# Reading a Charged Helical Surface: Minibinder Variants Against a Decarboxylase Domain

How does a small protein hold on to a surface that offers both charges at once? The target is the Oxo-4-hydroxy-4-carboxy-5-ureidoimidazoline decarboxylase domain-containing protein from leotiomyceta. Its site is mostly helical, with basic and acidic side chains set among small polar ones and only a few nonpolar footholds. A binder must match each charge with its opposite and still find something greasy to cover.

Target sequence: MVSLPPTSTLPALGAEQRAQILDTLFEPCLQLHTLSVSLLREQSFSTYDTLIEAVGEQLLELHRSNLESDQEWLEAILSAHPRLGEKKVESEQSRKEQAQLNQGGADEAEKLVDMNRKYEDKFPGLRYVVFVNGRSRPVIMEDMQRRIDRGDIQLEKQEAIKAMCDIAKDRAKKLGG

The starting point is a minibinder of 75 residues, folded as three helices.

Starting binder sequence: DEEFYRELRRLVEENKDEFRFILRRYGRKNPREVFYYIINKARRYGFRYLYEELEEAERRYKSLYDIIEFVMRRI

The two are predicted to dock like this:
């Protein structure tokens, strides 16, 4: 079991250790390292929630930016989470978070693959990211379809950023942060 | 330019551990990630000669080789 160090100790950690904390909270992503590894050294955070909110604000700044590189970085970071229903999931945290959704048989897995494809066709460069939070597969599938039908890529980026932060906060709580 | 490299030197000297991590892990395979890291650090430091020139160089496909070599010599 991975545990999180107290936030007060983060500025004294080496860059690799700070990157590992980001990987645990958000997912392994080199673009996130180039954006946020410094944040964990340069700012003091009383809780992991405030650290996660600061990372979320960095992502919102990329979202608001006119620079193509900032948009590319945002898309890479938002796409670091595995797709819902993916059979091979590298992160232990992601595996646990998806366990309920992955209890269905092959037909249910195929439906998620089809919906992920529809989402990604509608929103090039994005993956559907949601904080499942114990919700059932039908509820999640309905949310996916609703967001596809809404068709607003700017709102999807905002939804993804919020979901990533919510997932990270849940992970921090479960890891004793 | 003198101001550009003065700001770059200060950035590297104050952040050697992070530059070593970024370059060791990503620099040979992902030079754009090193470039992006530098731009974002420069913005936070207020090093405008550095980040304004790097943002312009990225748009114009200028070579990043001299910048990476400069950093490598100082870490």
């Amino acid at each position: 079991m991975v545990s999180l160090p107290p936030t007060s100790t983060l500025p004294a950690l080496g860059a690799e250790q700070r990157a590992q904390i980001l990987d645990t909270l958000f997912e392994p992503c080199l673009q996130l390292h180039t954006l946020s590894v410094s944040l964990l050294r340069e700012q003091s955070f009383s809780t992991y929630d405030t650290l996660i909110e600061a990372v979320g604000e960095q992502l919102l700044e990329l979202h608001r930016s006119n620079l193509e590189s900032d948009q590319e970085w945002l898309e890479a970071i938002l796409s670091a989470h595995p797709r819902l229903g993916e059979k091979k999931v590298e992160s232990e945290q992601s595996r646990k978070e998806q366990a309920q959704l992955n209890q269905g048989g092959a037909d249910e897995a195929e439906k998620l693959v089809d919906m992920n494809r529809k989402y990604e066709d509608k929103f090039p460069g994005l993956r559907y990211v949601v904080f499942v939070n114990g919700r059932s597969r039908p509820v999640i599938m309905e949310d996916m379809q609703r967001r596809i039908d809404r068709g607003d890529i700017q709102l999807e980026k905002q939804e993804a950023i919020k979901a990533m932060c919510d997932i990270a906060k849940d992970r921090a709580k479960k890891l004793g942060g | 330019d003198e101001e550009f490299y003065r700001e770059l030197r200060r950035l590297v000297e104050e952040n050697k551990d992070e530059f070593r991590f970024i370059l060791r892990r990503y620099g040979r395979k992902n030079p754009r990630e090193v470039f992006y890291y530098i731009i974002n650090k420069a913005r936070r430091y207020g090093f405008r000669y550095l980040y304004e020139e790097l943002e312009e160089a990225e748009r114009r496909y200028k070579s990043l080789y001299d910048i990476i070599e400069f950093v490598m010599r100082r870490i």

On the target, the basic residues include R18 and R41, and the acidic ones E16, E42, D70 and E72. T34 and S38 are small and polar, while A15, A19, L30, L35 and the broad ring of W73 offer nonpolar cover. In the modelled complex, the binder's helix 1 lies near A15, R18, H33 and R41, helix 2 runs past S38, E42, D70 and W73, and helix 3 touches the edge at L67.

Structures and outcomes alike are computed, not measured: the effect of each mutation is inferred from how a structure prediction model scores the interface. Each variant is compared with the parent sequence, meaning the best design so far.

## 1. F21Q, R25K, E55D, E58D

What happens when helix 1 takes F21Q and R25K while helix 3 takes E55D and E58D? The variant ranks far lower, and the parent sequence stays. The model no longer settles on a placement it trusts, so there are no new contacts to read. In the parent, F21 covers the target's A15, E16 and A19, and E55 rests on L67; R25 and E58 make only faint contact. Replacing an aromatic ring with a polar amide probably costs nonpolar cover, though four mutations share the result.

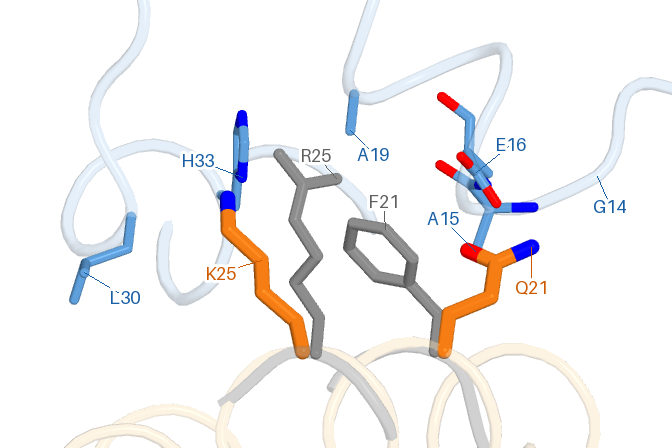
Close-up of F21Q and R25K, with the old side chains in gray, the new ones in orange and the target's residues, among them A15, E16, A19 and H33, in blue. The close-ups each come from a single predicted structure, whose polar contacts are dashed; the description keeps to bonds found in a majority of the models.

## 2. E18D, K41R

Can two swaps that keep their charge, E18D on helix 1 and K41R on helix 2, matter at all? This variant scores above the parent sequence and replaces it. D18 keeps the salt bridges to the target's R18 and R41 and the hydrogen bond to S38, while giving up E18's contact with A15. The binder's R41 keeps K41's salt bridge to E42 but not its hydrogen bond to S38. Nearby, Y37 gains a hydrogen bond to S38 as R44 loses one. The shorter acid may simply fit better here, but the two mutations are not separated.

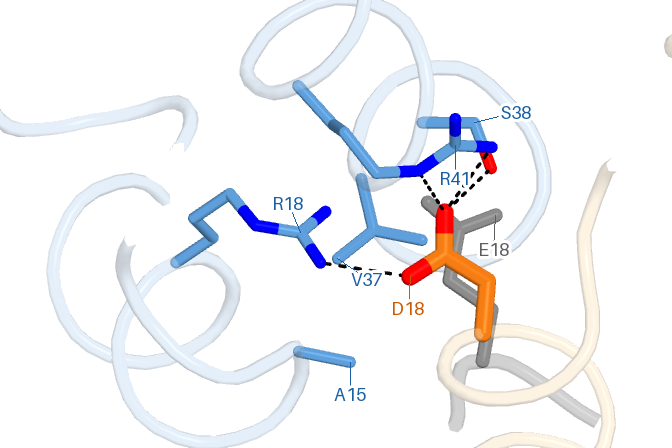
Close-up of E18D beside the target's R18, S38 and R41.

## 3. D18E, I22L, R25I, R41Y

What if helix 1 takes D18E, I22L and R25I, and helix 2 takes R41Y? Predicted affinity decreases sharply, and the mutations are dropped. E18 still bridges the target's R18 and R41 but loses the hydrogen bond to S38. L22 has only a faint hold on H33 and T34, and I25 has no steady contact. Y41 trades the salt bridge to E42 for a hydrogen bond. Y37 also loses its hydrogen bond to S38, and E55 leaves L67, while F21 gains H33 and Y45 settles against E42. Swapping a charged arginine for tyrosine beside E42 may weaken the match there, but any of the four mutations could be responsible.

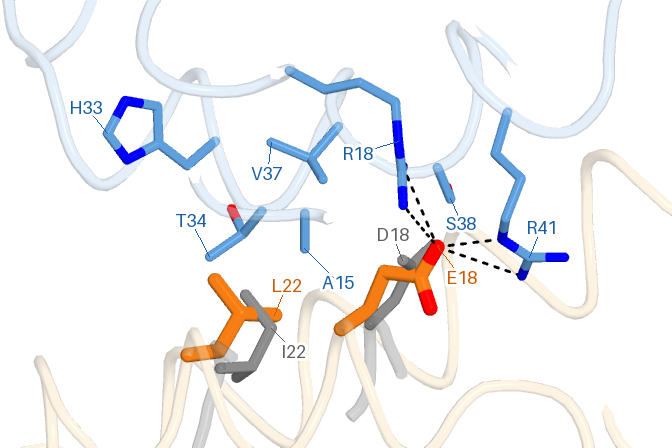
Close-up of D18E and I22L near the target's R18, H33, T34 and S38.

## 4. R25W, Y45R

Does it change the ranking to put a large aromatic on helix 1 with R25W, and a positive charge on helix 2 with Y45R? Hardly: the variant scores level with the parent sequence, which is kept. W25 now covers the target's E16, where R25 only grazed H33, and F21 gains contact with H33. Against that, Y45's hydrogen bond to E42 disappears, and R45 finds no steady partner. The gains and the loss may roughly cancel.

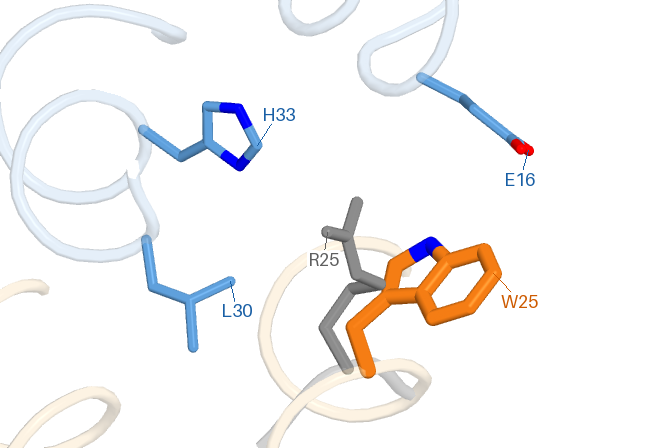
Close-up of R25W near the target's E16, L30 and H33.

## 5. D17E, Y36L, E58D

Is Y36 on helix 2 replaceable by leucine, when D17E on helix 1 and E58D on helix 3 come with it? The predicted ranking is essentially unchanged, and the parent sequence stands. L36 stays against the target's W73 but loses S69 and D70, including Y36's hydrogen bond to D70. E17 keeps the salt bridge to R18 without D17's hydrogen bond to the backbone of A15. In return, D58 forms a hydrogen bond with S69, which may help to offset the polar contacts lost.

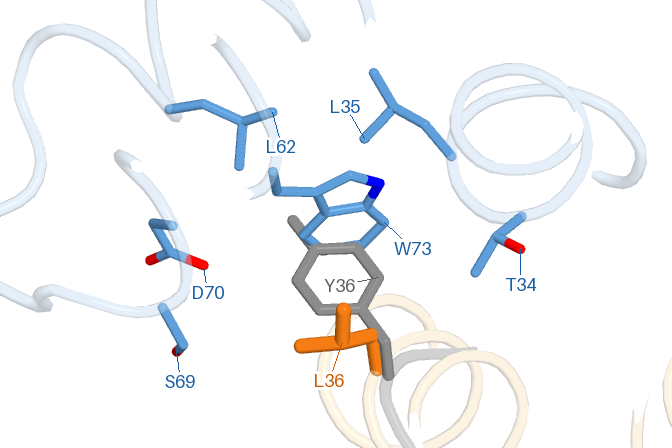
Close-up of Y36L near the target's S69, D70 and W73.

## 6. E14Q, N15Y, Y36V, R43E

How does the interface take E14Q and N15Y on helix 1 together with Y36V and R43E on helix 2? The combination is computed to be strongly unfavorable, and none of it is carried forward. The model finds no placement it can stand behind. The parent has N15 hydrogen-bonded to the target's R41, Y36 against S69, D70 and W73, and R43 in a salt bridge with D70. Reversing the charge at 43 would set acid against acid at D70, a possible contributor, but the four mutations cannot be told apart.

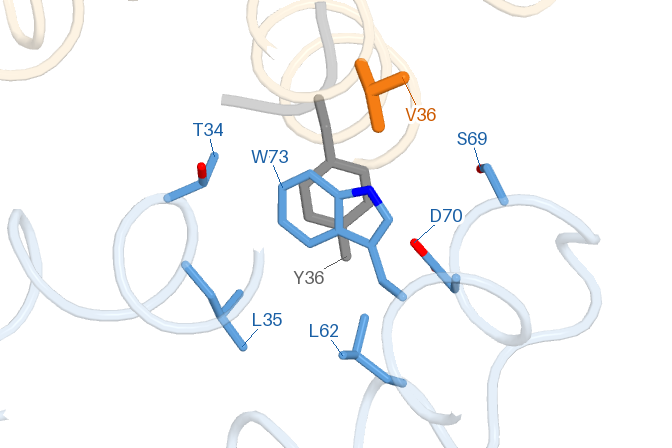
Close-up of Y36V near the target's S69, D70 and W73.

## 7. D18N, R43N

What if D18N on helix 1 and R43N on helix 2 each trade a charge for a neutral amide? The variant ranks far lower, leaving the parent sequence in place. Again the model offers no trustworthy pose. In the parent, D18 bridges the target's R18 and R41 and hydrogen-bonds to S38, while R43 bridges D70. Neutral asparagine cannot form salt bridges, which probably matters here, although the shares of the two positions remain unknown.

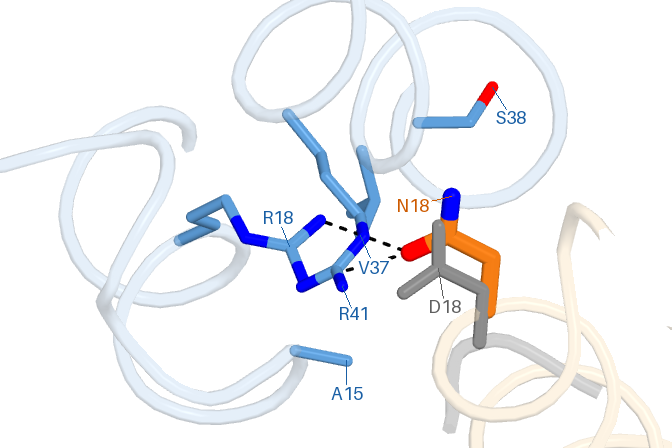
Close-up of D18N near the target's R18, S38 and R41.

## 8. N15Q, F21L, Y37F, E55D

Would four close relatives do the same job: N15Q and F21L on helix 1, Y37F on helix 2, E55D on helix 3? Predicted affinity decreases by a large margin, and the parent sequence remains. L21 holds A15, E16 and A19 of the target and even adds V37, so contacts at 21 do not explain the drop. Elsewhere, Q15 only brushes R41, D55 loses L67, and D18 loses its hydrogen bond to S38. F37 still covers T34 but, lacking a hydroxyl, cannot keep Y37's hydrogen bond to S38. That may be part of the cost.

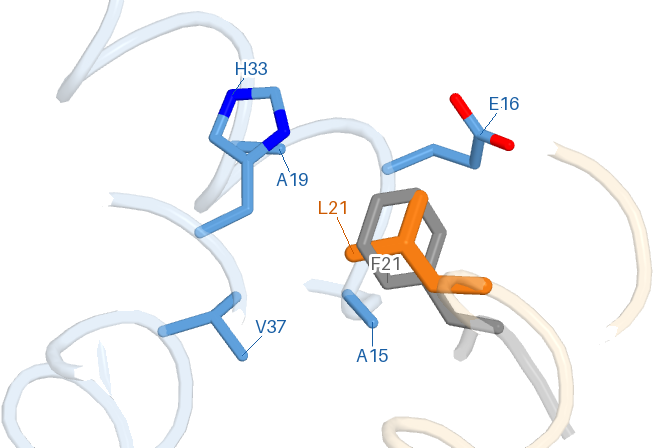
Close-up of F21L near the target's A15, E16, A19 and V37.

## 9. R24E, Y36L, Y45D

What follows when R24E on helix 1 joins Y36L and Y45D on helix 2? The variant scores below the parent sequence, plainly though not drastically, and is set aside. D45 replaces a hydrogen bond to the target's E42 with a like charge close by, and that repulsion may hurt. L36 keeps S69 and W73 but loses D70, R43 drops its salt bridge to D70, and E33 exchanges W73 for a hydrogen bond to Q31. R44 gains a salt bridge to the target's E61. Position 24 has no steady target contact before or after.

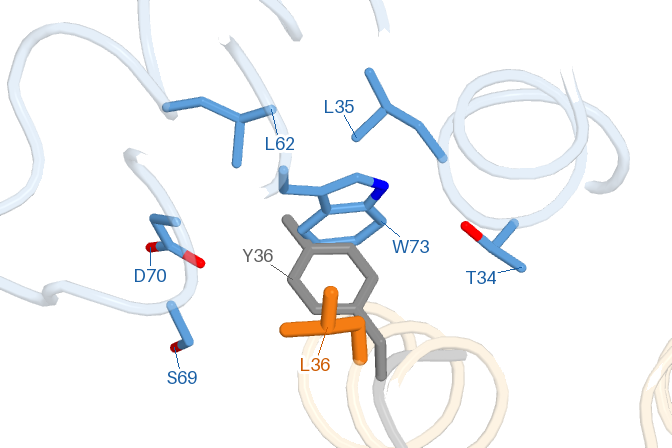
Close-up of Y36L near the target's S69, D70 and W73.

## 10. N40L, R41Q

Can helix 2 accept N40L, a nonpolar side chain, beside R41Q, which removes a charge? It seems so: the variant ranks about even, and the parent sequence is retained. L40 nestles against the target's T34 and L35, where N40 made only slight contact. Q41 has a hydrogen bond to E42 in place of the salt bridge and no longer covers S38. R25 also gains contact with H33, while I22 loses T34. The nonpolar cover from L40 may make up for the missing charge.

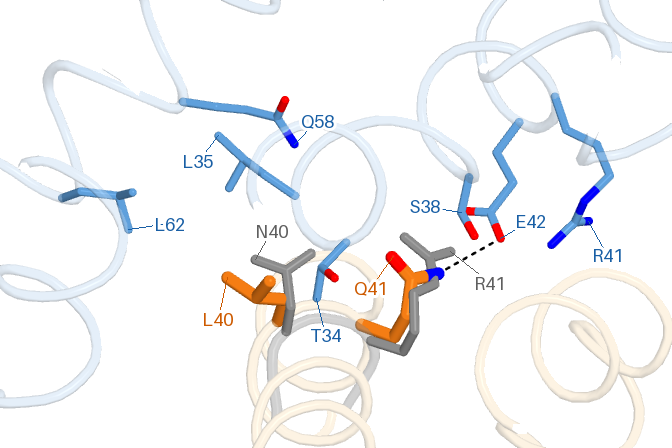
Close-up of N40L and R41Q near the target's T34, L35, S38 and E42.

## 11. N40H, R43K

What do N40H and R43K, both on helix 2, do together? No clear shift is predicted, so the parent sequence carries on. H40 lies against the target's L35 and W73. K43 keeps its positive charge, yet the salt bridge to D70 is gone and it merely grazes L67. Y36 also loses D70, and E33 turns from W73 to Q31. The aromatic ring of H40 may compensate for some of what goes missing around D70.

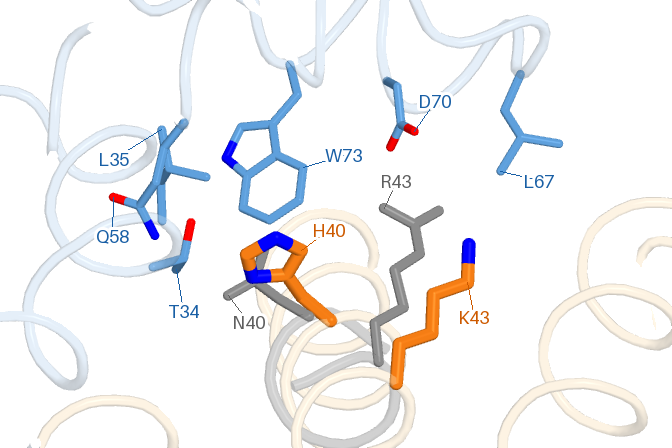
Close-up of N40H and R43K near the target's L35, L67, D70 and W73.

## 12. R25K, Y36L, N40H, Y61G

Do R25K on helix 1, Y36L and N40H on helix 2, and Y61G in a loop add up to anything? On balance, no: the variant ranks neither clearly higher nor clearly lower, and the parent sequence holds. K25 forms a salt bridge with the target's E16 and covers L30, a plausible gain from opposite charges. H40 touches L35, Q58 and W73. L36, however, keeps only W73, and E33 loses that residue. Position 61 has no steady target contact either way.

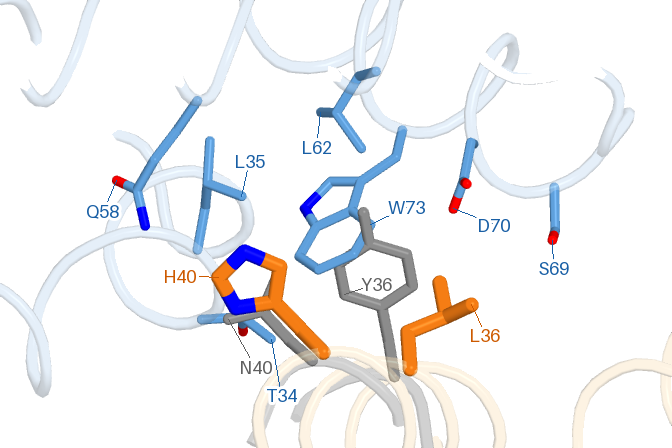
Close-up of Y36L and N40H near the target's L35, Q58, D70 and W73.

## 13. F21W, N30H, E33D, E55V

How does the design respond to F21W on helix 1, N30H in a loop, E33D on helix 2 and E55V on helix 3? It ranks higher, and all four mutations enter the new parent sequence. W21 keeps F21's cover of the target's A15, E16 and A19, then adds H33 and a hydrogen bond to E16. D33 still sits against W73, V55 still rests on L67, and H30 touches nothing steadily. There are losses too: D17 gives up its bonds to A15 and R18, and I22 gives up T34. The larger aromatic at 21 may help, but no variant isolates it.

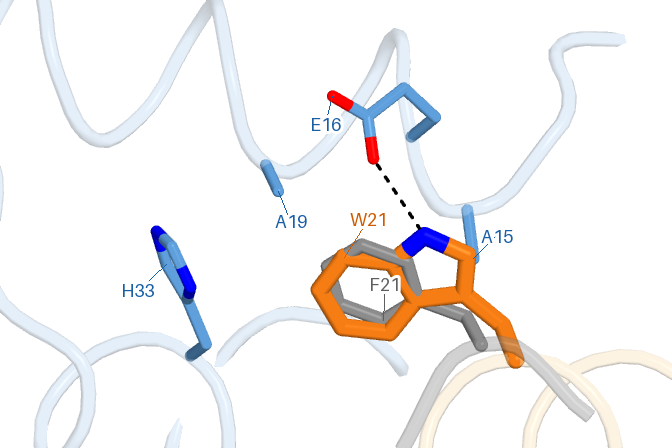
Close-up of F21W near the target's A15, E16, A19 and H33.

## 14. D18E, Y37K, R41K

What if D18E on helix 1 is combined with Y37K and R41K on helix 2? The variant is computed to be highly unfavorable, and the parent sequence is unchanged. No pose earns the model's confidence. E18 and K41 are the starting design's own residues, and they were compatible with a modelled interface there; Y37K is the new element. It removes a tyrosine that covers the target's T34 and hydrogen-bonds to S38. Losing its ring and hydroxyl may weigh heavily, though the variant does not prove it.

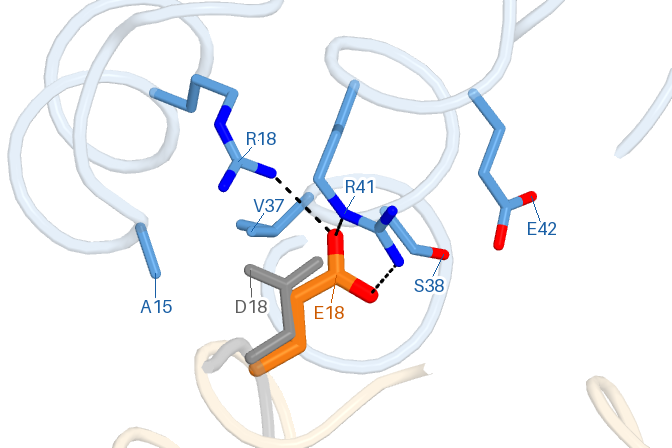
Close-up of D18E near the target's R18, S38, R41 and E42.

## 15. W21N, D33L

Can the interface do without its tryptophan, with W21N on helix 1 and D33L on helix 2? Predicted affinity drops steeply, and both mutations are discarded. The model cannot place this binder reliably. In the parent sequence, W21 spreads over the target's A15, E16, A19 and H33 and hydrogen-bonds to E16, while D33 meets W73. Asparagine is much smaller and has no aromatic ring, so lost cover at 21 is a reasonable suspect; the part played by D33L stays open.

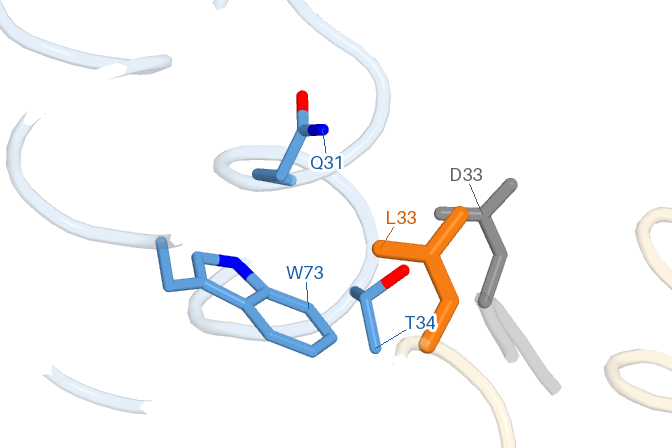
Close-up of D33L near the target's Q31, T34 and W73.

## 16. N15D, I39T

Does a negative charge at 15 help on helix 1, when N15D arrives with I39T on helix 2? The variant scores far below the parent sequence, which is kept. D15 does gain a salt bridge to the target's R41, but it also sits close to the like charge of E42, which may cancel some of the benefit. Farther away, R32 loses W73, Y36 loses D70, and position 39 loses a slight contact with L67. D33 picks up L30 and Q31. These contacts do not fully explain so large a drop.

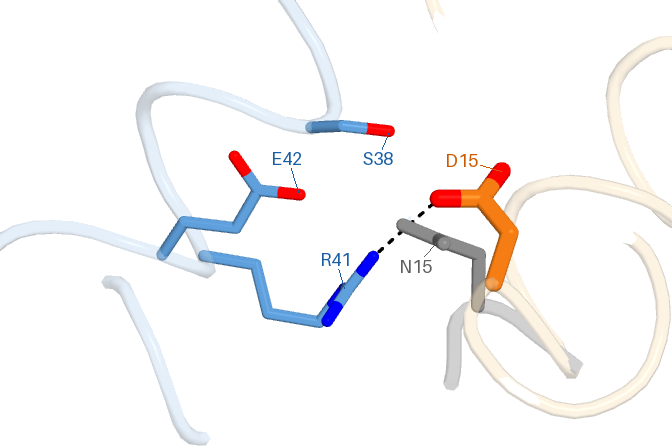
Close-up of N15D near the target's S38, R41 and E42.

## 17. I22F, R25L, R32G, I39V

What becomes of the complex with I22F and R25L on helix 1, and R32G and I39V on helix 2? It ranks far lower, and the parent sequence survives intact. The whole pose shifts. G32 has no side chain with which to keep R32's salt bridge to the target's E72 or its contact with W73, a likely source of trouble. W21 also loses its hydrogen bond to E16, and Y26 loses the one to H33. F22 touches T34 as lightly as I22 did, while L25 and V39 lose contacts that were already faint.

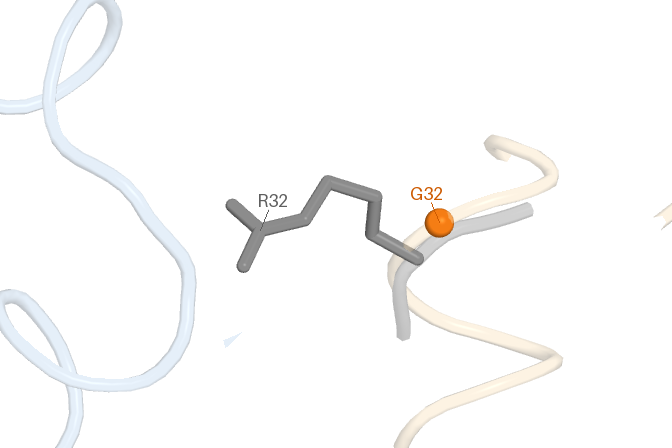
Close-up of R32G, with the old binder laid onto the new pose; no target residue is close enough to be drawn.

## 18. N40Q, R59K, S63G

Is there anything to gain from N40Q on helix 2, R59K on helix 3 and S63G in a loop? Yes: predicted affinity increases, and the three mutations join the parent sequence. Q40 settles on the target's L35 and hydrogen-bonds to D70, where N40 made only slight contact with T34 and L35. The longer side chain may reach more of the surface while staying polar. Positions 59 and 63 show no steady target contact before or after, so the contacts point toward Q40 without settling the matter.

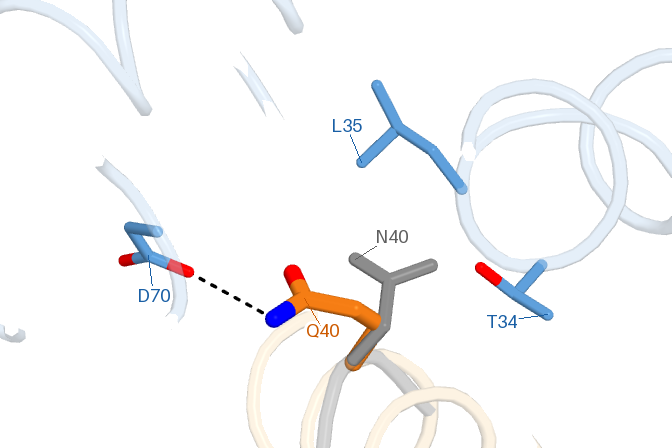
Close-up of N40Q near the target's T34, L35 and D70.

## What this target wants from a binder

The variant with N40Q, R59K and S63G is the best overall, and it ranks far higher than the starting design.

Final binder sequence: DEEFYRELRRLVEENKDDFRWILRRYGRKHPRDVFYYIIQRARRYGFRYLYEELVEAEKRYKGLYDIIEFVMRRI

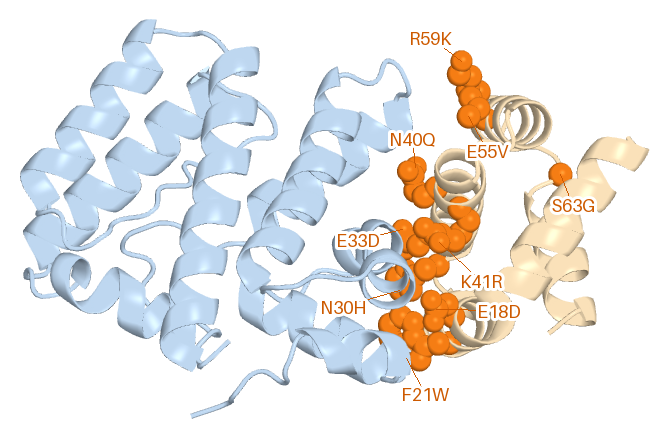
The whole final complex, with the target in pale blue, the binder in pale orange and the side chains that differ from the start shown as orange spheres.

The predictions favor a binder that answers the target's charges one by one. Position 18 wants a negative charge facing the target's R18 and R41, and aspartate appears in better company than glutamate or asparagine. Position 43 wants a positive charge near D70: lysine is tolerated in one pairing, whereas glutamate and asparagine appear only in variants that fall far. R32, which serves both E72 and W73, looks worth keeping, though it is changed only once and in a group. At 41, arginine is the safe choice beside E42, although glutamine holds level when L40 accompanies it. At 45, a negative charge near E42 is probably best avoided.

Position 21 seems to want a large aromatic to cover A15, E16, A19 and H33. Tryptophan belongs to the best design, while glutamine, leucine and asparagine all appear in poor variants. Y37 seems valuable for T34 and S38 together, and N15 for R41; every variant that changes either one ranks far lower.

Other positions leave more room. Y36 meets S69, D70 and W73, yet leucine there holds level twice and ranks lower once; valine appears only in a failing group. Position 40 accepts leucine or histidine, with glutamine part of the best result. Position 25 accepts tryptophan or lysine in some settings, but isoleucine and leucine appear only in failing groups.

All of these lessons come from mutations made together, so they are leanings and not proofs. What the predictions favor is matched charge, a broad aromatic at 21, and care with the polar side chains at 15 and 37.